Designing a minibinder against a Rhodocyclales anti-sigma factor antagonist

The surface that the binder covers is mostly helical, with loops along its edges. It combines leucines, cysteines and other nonpolar residues with a few polar side chains and exposed backbone groups. The target is an anti-sigma factor antagonist from Rhodocyclales, possibly a single domain of the full protein, and the binder is an 83-residue minibinder.

Target sequence: MSLDIARDDGQIRVRFSDELNIYTAAAVKDALLALPADGTPCRLDLGDVIEIDCAGLQVVLAALRSLPASTLEACSTPVRDCFALCGLDALLPAAPTSSGAQ

Starting binder sequence: MELSKEQQARILLFALAQHPGGAVKNLIDTGFMTAEEIKELLEIGEKEFPEIYEKAKKKSEEETGKNFKDYVIREAEEAAKEN

Here is the predicted structure of the unmutated complex.
């Protein structure tokens, strides 16, 4: 599991990579707890997550709750599927607008 | 961010289906749910999402050899004592 944190224009961007699961969740949680909880906008990019389980989901949701200015910027297919199974579609980032196949 | 009780019940049941032996402790240790919430959500899940509930029950009883509701409640109470 790789976690890349960057600050840009008064925002924090956190990029998650690889497996976000019961084996990696504790390390990810610790890294997220080190982020400022002072209302700085924080964008959570899950677009490169290749696997997620319930423990990974819990870490993401806990981060969204504890960081009120945080949002999901991107979600990979495994993440989207996990959110859908739990009825969490409303939290997913907006779908791309350009899928206008016939 | 606020989750509905139905969303929370689905999260609980999917966690129990994936990791029957550790899901409750993880939910409490992370502060995602309290033991009292887990007890309530288990009942909501049984009523509102019976197929998901039965999957979690089957996985849990196969792994633990214990009654599903009794096991989940006992795990919630034990984890709450540790936190």
């Amino acid at each position: 599991m790789s976690l890349d944190i960057a600050r840009d224009d008064g925002q924090i961007r956190v990029r998650f990579s690889d497996e976000l699961n019961i084996y990696t969740a504790a390390a990810v949680k610790d890294a997220l707890l080190a982020l400022p909880a002072d209302g700085t906008p924080c964008r959570l990019d899950l677009g490169d997550v290749i696997e997620i389980d319930c423990a990974g989901l819990q870490v993401v949701l806990a981060a969204l709750r504890s960081l009120p200015a945080s949002t999901l910027e991107a979600c990979s297919t495994p993440v989207r599927d996990c959110f859908a199974l739990c009825g969490l579609d409303a939290l997913l980032p907006a779908a791309p607008t350009s899928s206008g196949a016939q | 961010m606020e989750l509905s009780k139905e969303q929370q019940a689905r999260i609980l049941l999917f966690a129990l289906a994936q990791h029957p032996g550790g899901a409750v402790k993880n939910l409490i240790d992370t502060g995602f749910m309290t033991a009292e919430e887990i007890k309530e959500l288990l009942e909501i899940g049984e009523k509102e999402f019976p197929e998901i509930y039965e999957k979690a029950k089957k996985k849990s009883e196969e792994e633990t050899g214990k009654n599903f509701k009794d096991y989940v409640i006992r795990e919630a109470e034990e984890a709450a004592k540790e936190n």

All structures and changes in binding described here are computed, and none comes from a lab measurement. Each variant adds one mutation to the best design so far, called the incumbent, and is compared with it.

In the starting design, the binder's first helix runs along the target's Cys54 and the stretch from Ala84 to Leu88. Its second helix and the loop after it face the target helix that carries Gln58, Leu61 and Arg65.

The first variant is Thr30Val, in the binder's second helix, where the threonine only grazes the target's Lys29 and Gln58. With this mutation, the complex is predicted to form less readily. Valine rests against the target's Lys29 and Val59, but the binder's first helix loses the hydrogen bond from Gln7 to the target's Gly87 backbone, along with the contacts of Ile11 with target Cys86 and Ala15 with target Cys54. In this background, the local gain may come at the cost of how that helix sits. The starting design remains the incumbent.

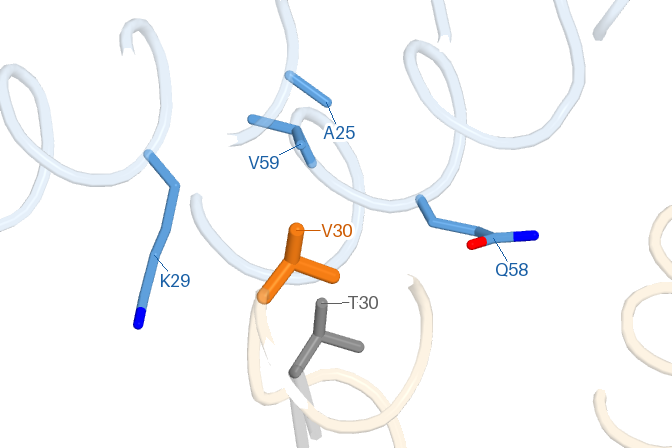
Thr30Val beside the target's Ala25, Lys29, Gln58 and Val59, with the old side chain in gray, the new one in orange and target residues in blue. These views use one predicted model apiece and draw its polar contacts as dashes; only those that persist from model to model count as bonds in the text.

Arg10Tyr replaces a first-helix arginine that hydrogen-bonds to the backbone of the target's Ala84 and Leu85 and lies against Cys86. In the prediction, this variant falls far short of the incumbent. The model cannot place it on the target with confidence, so its contacts cannot be read. Arginine is well suited to the carbonyls exposed at the end of a helix, and a rigid, uncharged tyrosine probably cannot stand in for it.

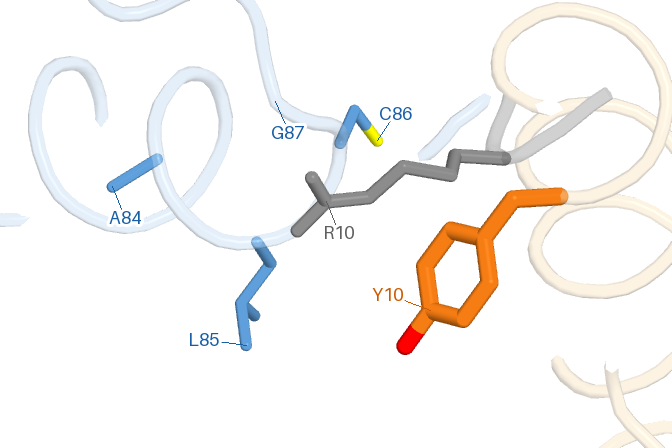
Arg10Tyr with the target's Ala84, Leu85, Cys86 and Gly87.

Met1Val shortens the binder's first residue, which lies on the target's Leu61, Leu64 and Leu91. Think of it as a neutral mutation for predicted binding. Valine keeps Leu64 and Leu91 but no longer reaches Leu61, while the binder's Thr30 and Phe32 gain contacts with the target's Gln58. Partial cover of this leucine patch seems to be enough. The incumbent keeps its methionine.

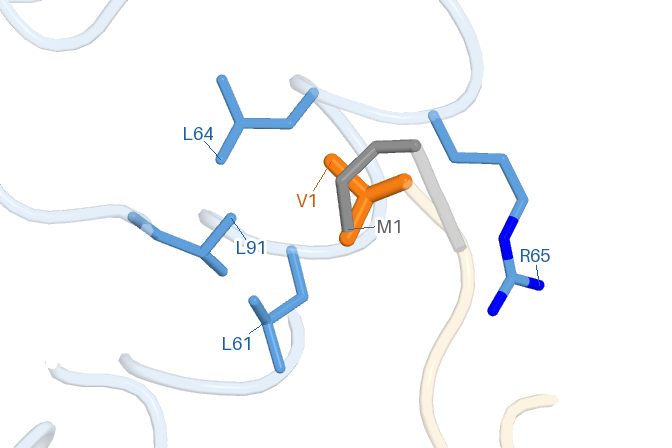
Met1Val with the target's Leu61, Leu64, Arg65 and Leu91.

Phe14Ile changes a first-helix ring that sits against the target's Leu85 and Cys86. The modelled interaction gains strength over the incumbent. Isoleucine holds both contacts and adds the target's Cys54. Elsewhere, the binder's Ile11 and Phe32 pick up target Gln58 and its Asn26 meets target Ile22, although Ala15 and His19 leave Cys54 and Gln7 loses its backbone hydrogen bond. A compact, branched side chain probably fits between the cysteines better than a ring does. This variant becomes the incumbent.

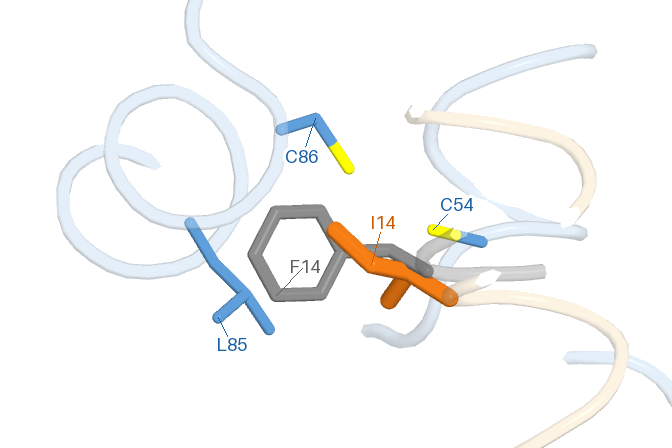
Phe14Ile with the target's Cys54, Leu85 and Cys86.

Gln18Asn shortens a first-helix side chain that touches the target's Asp53 and hydrogen-bonds to the backbone of Cys54. The computed verdict is sharply reduced binding. No reliable binding arrangement emerges for this variant. Asparagine has the same amide on a chain one carbon shorter, which suggests that the backbone hydrogen bond needs glutamine's full reach. Gln18 stays.

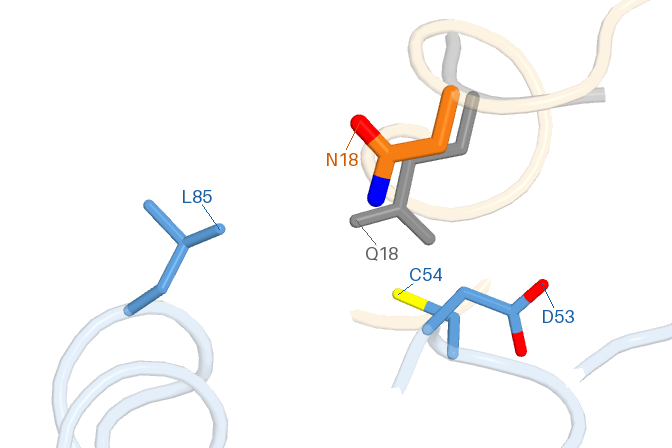
Gln18Asn with the target's Asp53, Cys54 and Leu85.

Leu27Ala trims a second-helix residue that, in the incumbent, only brushes the target's Gln58. After this mutation, the complex is expected to form more readily. Alanine makes just as little contact, and the changes occur around it. The binder's Ile11 and Ala15 now touch target Cys54 and its Asn26 touches target Ala55, while Gln18 loses target Asp53 and Phe32 loses target Val59. Removing bulk may let the two binder helices settle more snugly on the target. The incumbent now carries Phe14Ile and Leu27Ala.

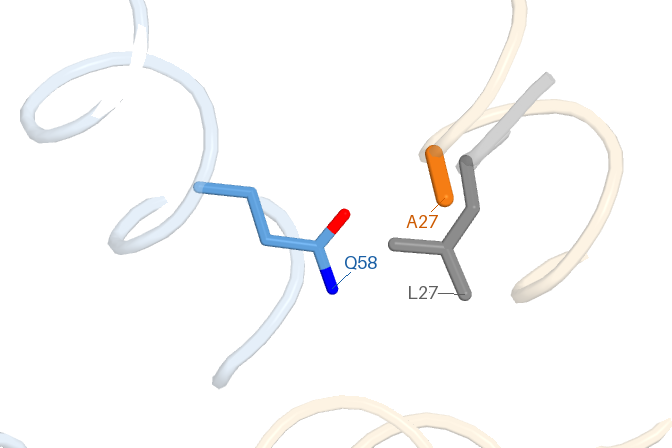
Leu27Ala with the target's Gln58.

Ile44Glu puts a charge in the binder's third helix, where the isoleucine has no lasting contact with the target. The variant matches the incumbent in predicted binding. Glutamate makes no lasting contact either, so the position is probably too far from the interface to matter. The mutation is not kept.

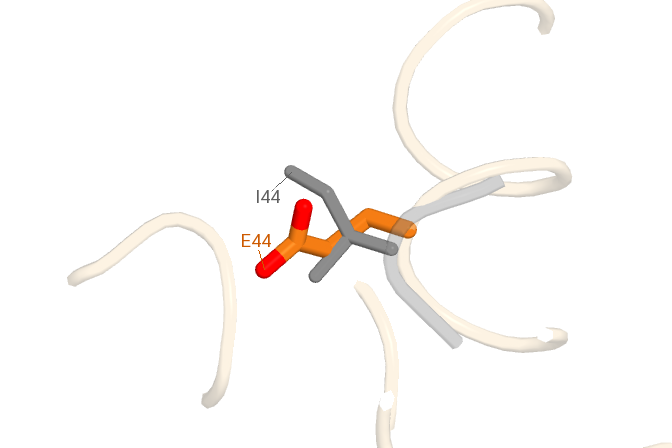
Ile44Glu, with no target residue near enough to be shown.

Phe32Trp enlarges a ring in the loop after the binder's second helix. The phenylalanine lies against the target's Gln58 and Leu61, and its backbone hydrogen-bonds to Arg65. This counts as a large downgrade to predicted binding. Tryptophan keeps those interactions and spreads onto the target's Ala62 and Arg65, but the backbone of the binder's Gly31 loses its own hydrogen bond to Arg65. The larger ring may push the loop out of position despite touching more of the target. Phe32 stays.

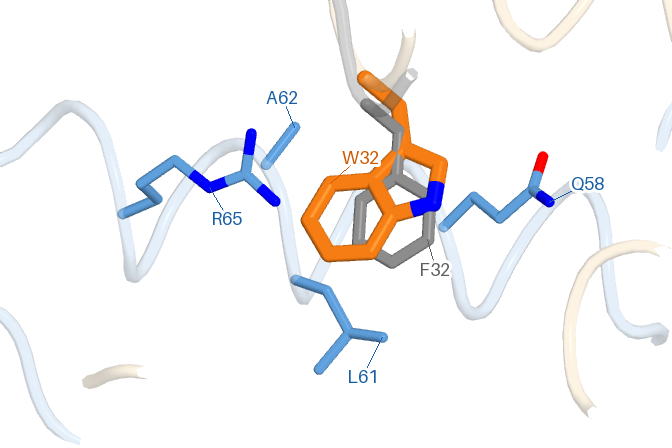
Phe32Trp with the target's Gln58, Leu61, Ala62 and Arg65.

Gly22Leu adds a side chain to the loop before the binder's second helix, where the glycine hardly meets the target's Ile22. The predicted interaction loses strength against the incumbent. Leucine does make a firm contact with Ile22, so the contacts do not explain the loss. The loop may need a backbone shape that glycine adopts more easily, and the incumbent keeps it.

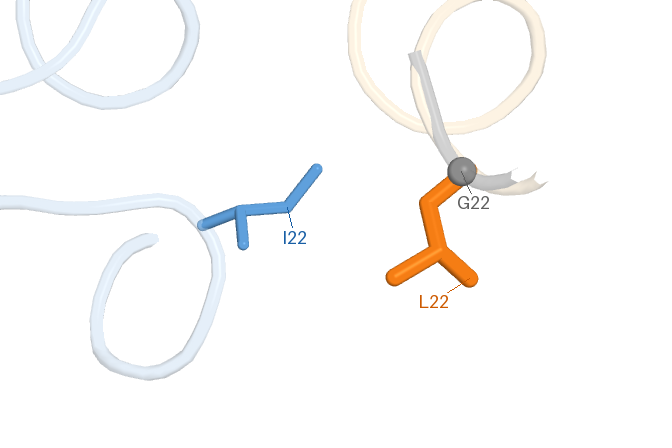
Gly22Leu on the binder with the target's Ile22.

Ile14Thr puts a smaller, more polar residue where the binder's isoleucine touches the target's Cys54, Leu85 and Cys86. The verdict is essentially unchanged binding in the model. Threonine reaches the same residues, though the binder's Ile11 slips off Cys86. Both threonine and isoleucine branch right next to the backbone, so that shape may matter more here than being fully nonpolar. Ile14 is retained.

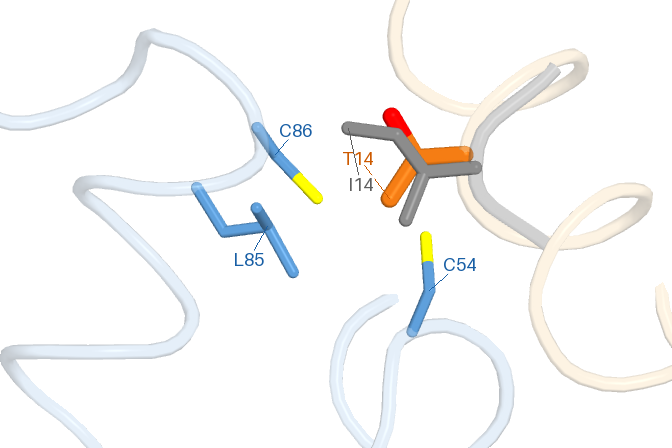
Ile14Thr with the target's Cys54, Leu85 and Cys86.

Met1Leu returns to the binder's N-terminus, where methionine covers the target's Leu61, Leu64 and Leu91. With leucine there, the complex is predicted to form about as readily. The new side chain keeps the leucine patch and adds the target's Arg65, and the binder's Asn26 gains a hydrogen bond to target Gln58. Taken with the valine result, this suggests a forgiving site for nonpolar side chains. The incumbent is unchanged.

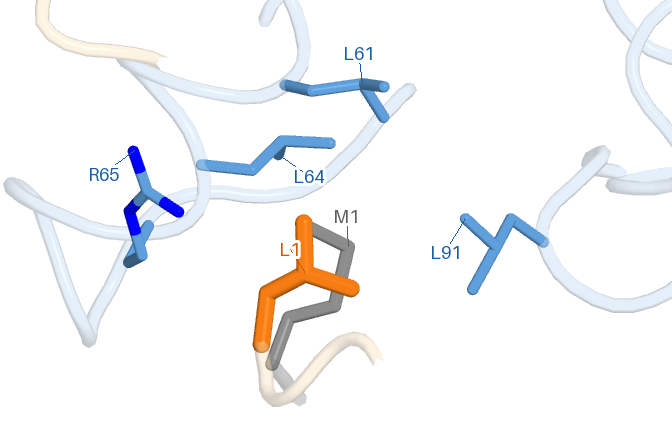
Met1Leu with the target's Leu61, Leu64, Arg65 and Leu91.

Ile14Met places a longer, unbranched side chain where the binder's isoleucine meets the target's Cys54, Leu85 and Cys86. This variant is computed to underperform the incumbent. Methionine keeps Leu85 and Cys86 but misses Cys54, which the binder's Ile11 and Ala15 also lose, although its Gln18 gains a contact there. The pattern is consistent across position 14: isoleucine and threonine reach Cys54 and fare better, while phenylalanine and methionine do not reach it. A short, branched side chain probably lets the helix lie closer, and Ile14 stays.

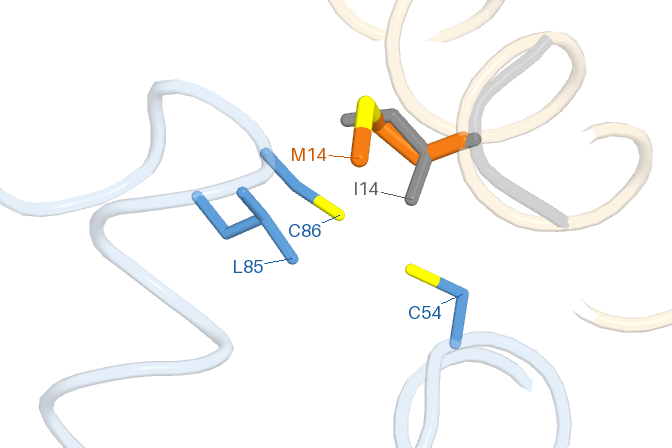
Ile14Met with the target's Cys54, Leu85 and Cys86.

Ala15Ile adds bulk to a first-helix alanine that rests on the target's Cys54. Think of this as a major downgrade to expected binding. Isoleucine touches both Cys54 and the target's Gln58, but the binder's Met1 loses target Leu61, Gln7 loses target Leu88 and Ile11 loses Cys54. Losses spread along the helix suggest that the larger residue props it away from the surface. Ala15 stays.

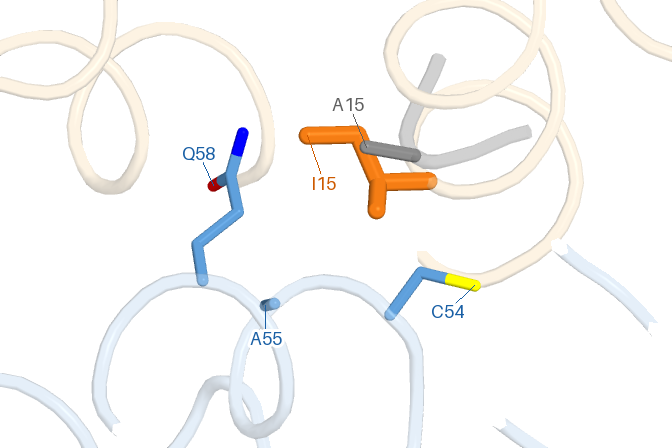
Ala15Ile with the target's Cys54, Ala55 and Gln58.

Phe32Tyr adds a hydroxyl to the binder's loop phenylalanine, which touches the target's Gln58 and Leu61 and bonds to Arg65 through its backbone. The modelled interaction is weaker than the incumbent's. Tyrosine keeps those contacts and extends to the target's Ala62 and Arg65, while the binder's Leu3 gains target Leu88 and its Asn26 bonds to Gln58. These gains do not account for the outcome. Since tryptophan also fares poorly, the site may disfavor rings larger or more polar than phenylalanine, which is retained.

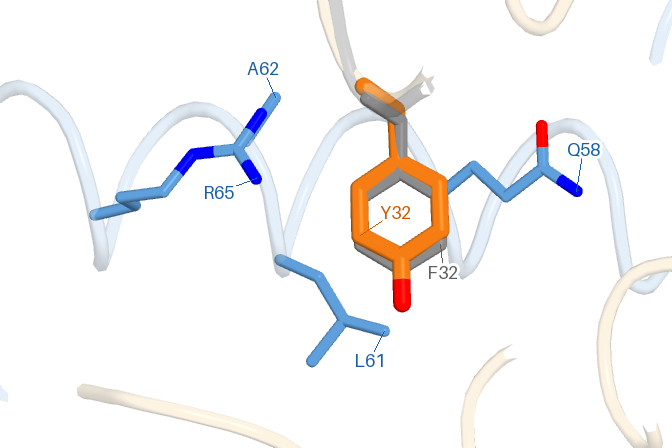
Phe32Tyr with the target's Gln58, Leu61, Ala62 and Arg65.

Ala23Met lengthens a second-helix residue that is only in glancing contact with the target's Ile22. The predicted verdict is reduced binding. Methionine settles on the target's Ile22 and Ala55, and the binder's Gln18, Asn26 and Thr30 gain contacts too. However, the binder's His19 loses its hydrogen bond to target Asp53, and its Ile11 loses target Cys54 and Gln58. The added bulk seems to displace more useful interactions than it creates, and Ala23 stays.

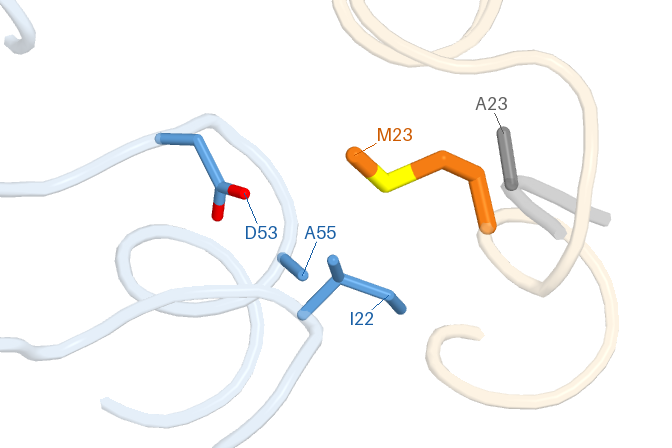
Ala23Met with the target's Ile22, Asp53 and Ala55.

Ile11Thr alters a first-helix residue that spans the target's Cys54, Gln58, Cys86 and Leu88. Upon this mutation, the complex forms about as readily in the model. Threonine gives up Leu88 but holds the rest, and the binder's Asn26 gains a hydrogen bond to Gln58. As at position 14, a smaller residue with the same branching appears adequate. The incumbent keeps Ile11.

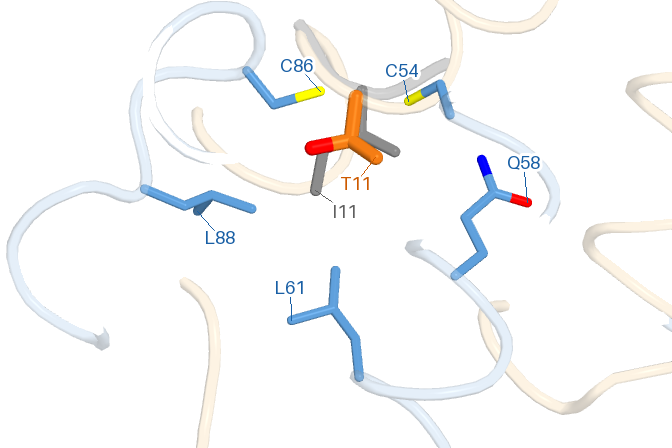
Ile11Thr with the target's Cys54, Gln58, Leu61, Cys86 and Leu88.

His19Leu replaces the loop histidine just after the binder's first helix, which touches the target's Ile22 and hydrogen-bonds to Asp53. The variant trails the incumbent in predicted binding. Leucine lies against the target's Ile22, Asp53 and Ala55 but cannot make the hydrogen bond. The binder's Ile11 and Ile14 also lose target Cys54 and its Gln7 loses target Leu88, though Met1 gains target Arg65. The aspartate probably needs a polar partner, which may also help hold the first helix in place. His19 stays.

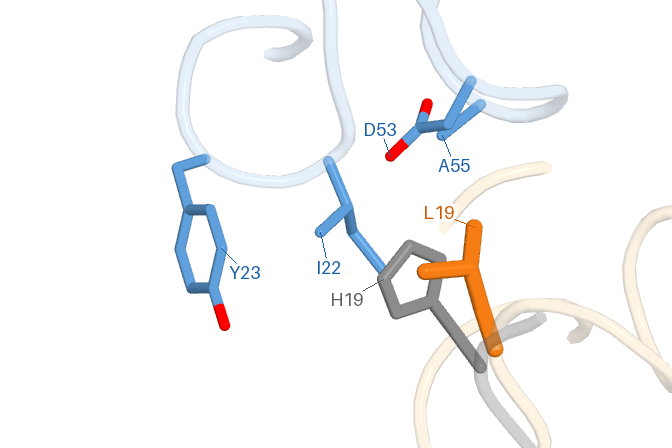
His19Leu with the target's Ile22, Tyr23, Asp53 and Ala55.

Thr30Val is now made on the incumbent carrying Phe14Ile and Leu27Ala, in which the threonine rests on the target's Val59. Here it amounts to an upgrade to predicted binding. Valine touches the target's Ala25, Lys29, Gln58 and Val59, and its backbone hydrogen-bonds to Lys29, without the first-helix losses seen before. The same mutation was predicted to weaken the starting design, so its value depends on its surroundings. The earlier mutations may have made room for valine to enter this largely nonpolar spot, though no variant shows which of them matters. This variant becomes the incumbent.

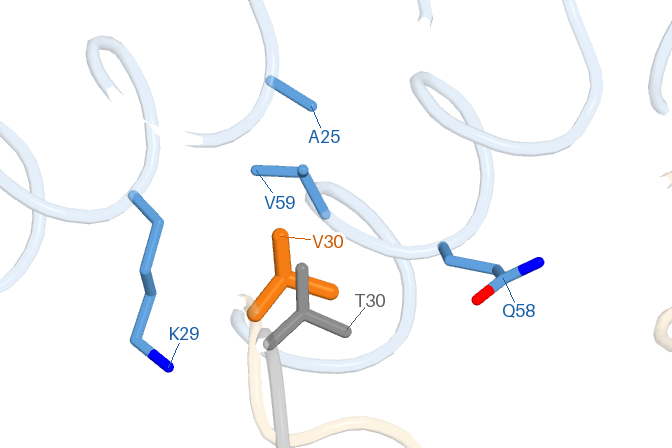
Thr30Val with the target's Ala25, Lys29, Gln58 and Val59.

The best design overall combines Phe14Ile, Leu27Ala and Thr30Val. It is predicted to bind far better than the starting design, and its interface is modelled with confidence.

Final binder sequence: MELSKEQQARILLIALAQHPGGAVKNAIDVGFMTAEEIKELLEIGEKEFPEIYEKAKKKSEEETGKNFKDYVIREAEEAAKEN

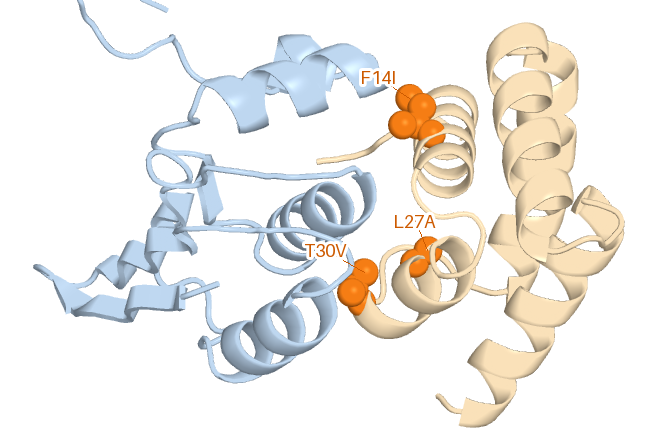
The whole final complex, with the target in pale blue, the binder in pale orange and the side chains that differ from the start as orange spheres.

The predictions favor a binder that lays its first helix closely over the target's Cys54, Leu85 and Cys86, secured by specific polar contacts. On the binder, these are Arg10 to the target backbone at Leu85, Gln18 to the backbone at Cys54, and His19 to Asp53. Between them, binder positions 11 and 14 suit isoleucine or threonine, and position 15 suits a small residue such as alanine. Position 1 accepts methionine, leucine or valine over the target's leucine patch.

On the binder's other flank, the predictions favor Gly22 and alanine at positions 23 and 27. Valine at position 30 is favored against the target's Ala25, Lys29 and Val59 once Ile14 and Ala27 are in place. Phenylalanine suits position 32, with the backbone of Gly31 and Phe32 bonded to the target's Arg65. The changes to avoid are shortening or removing the polar anchors, putting long or aromatic side chains at position 14, and adding bulk at positions 15, 22, 23 or 32, where extra contacts come with weaker predicted binding.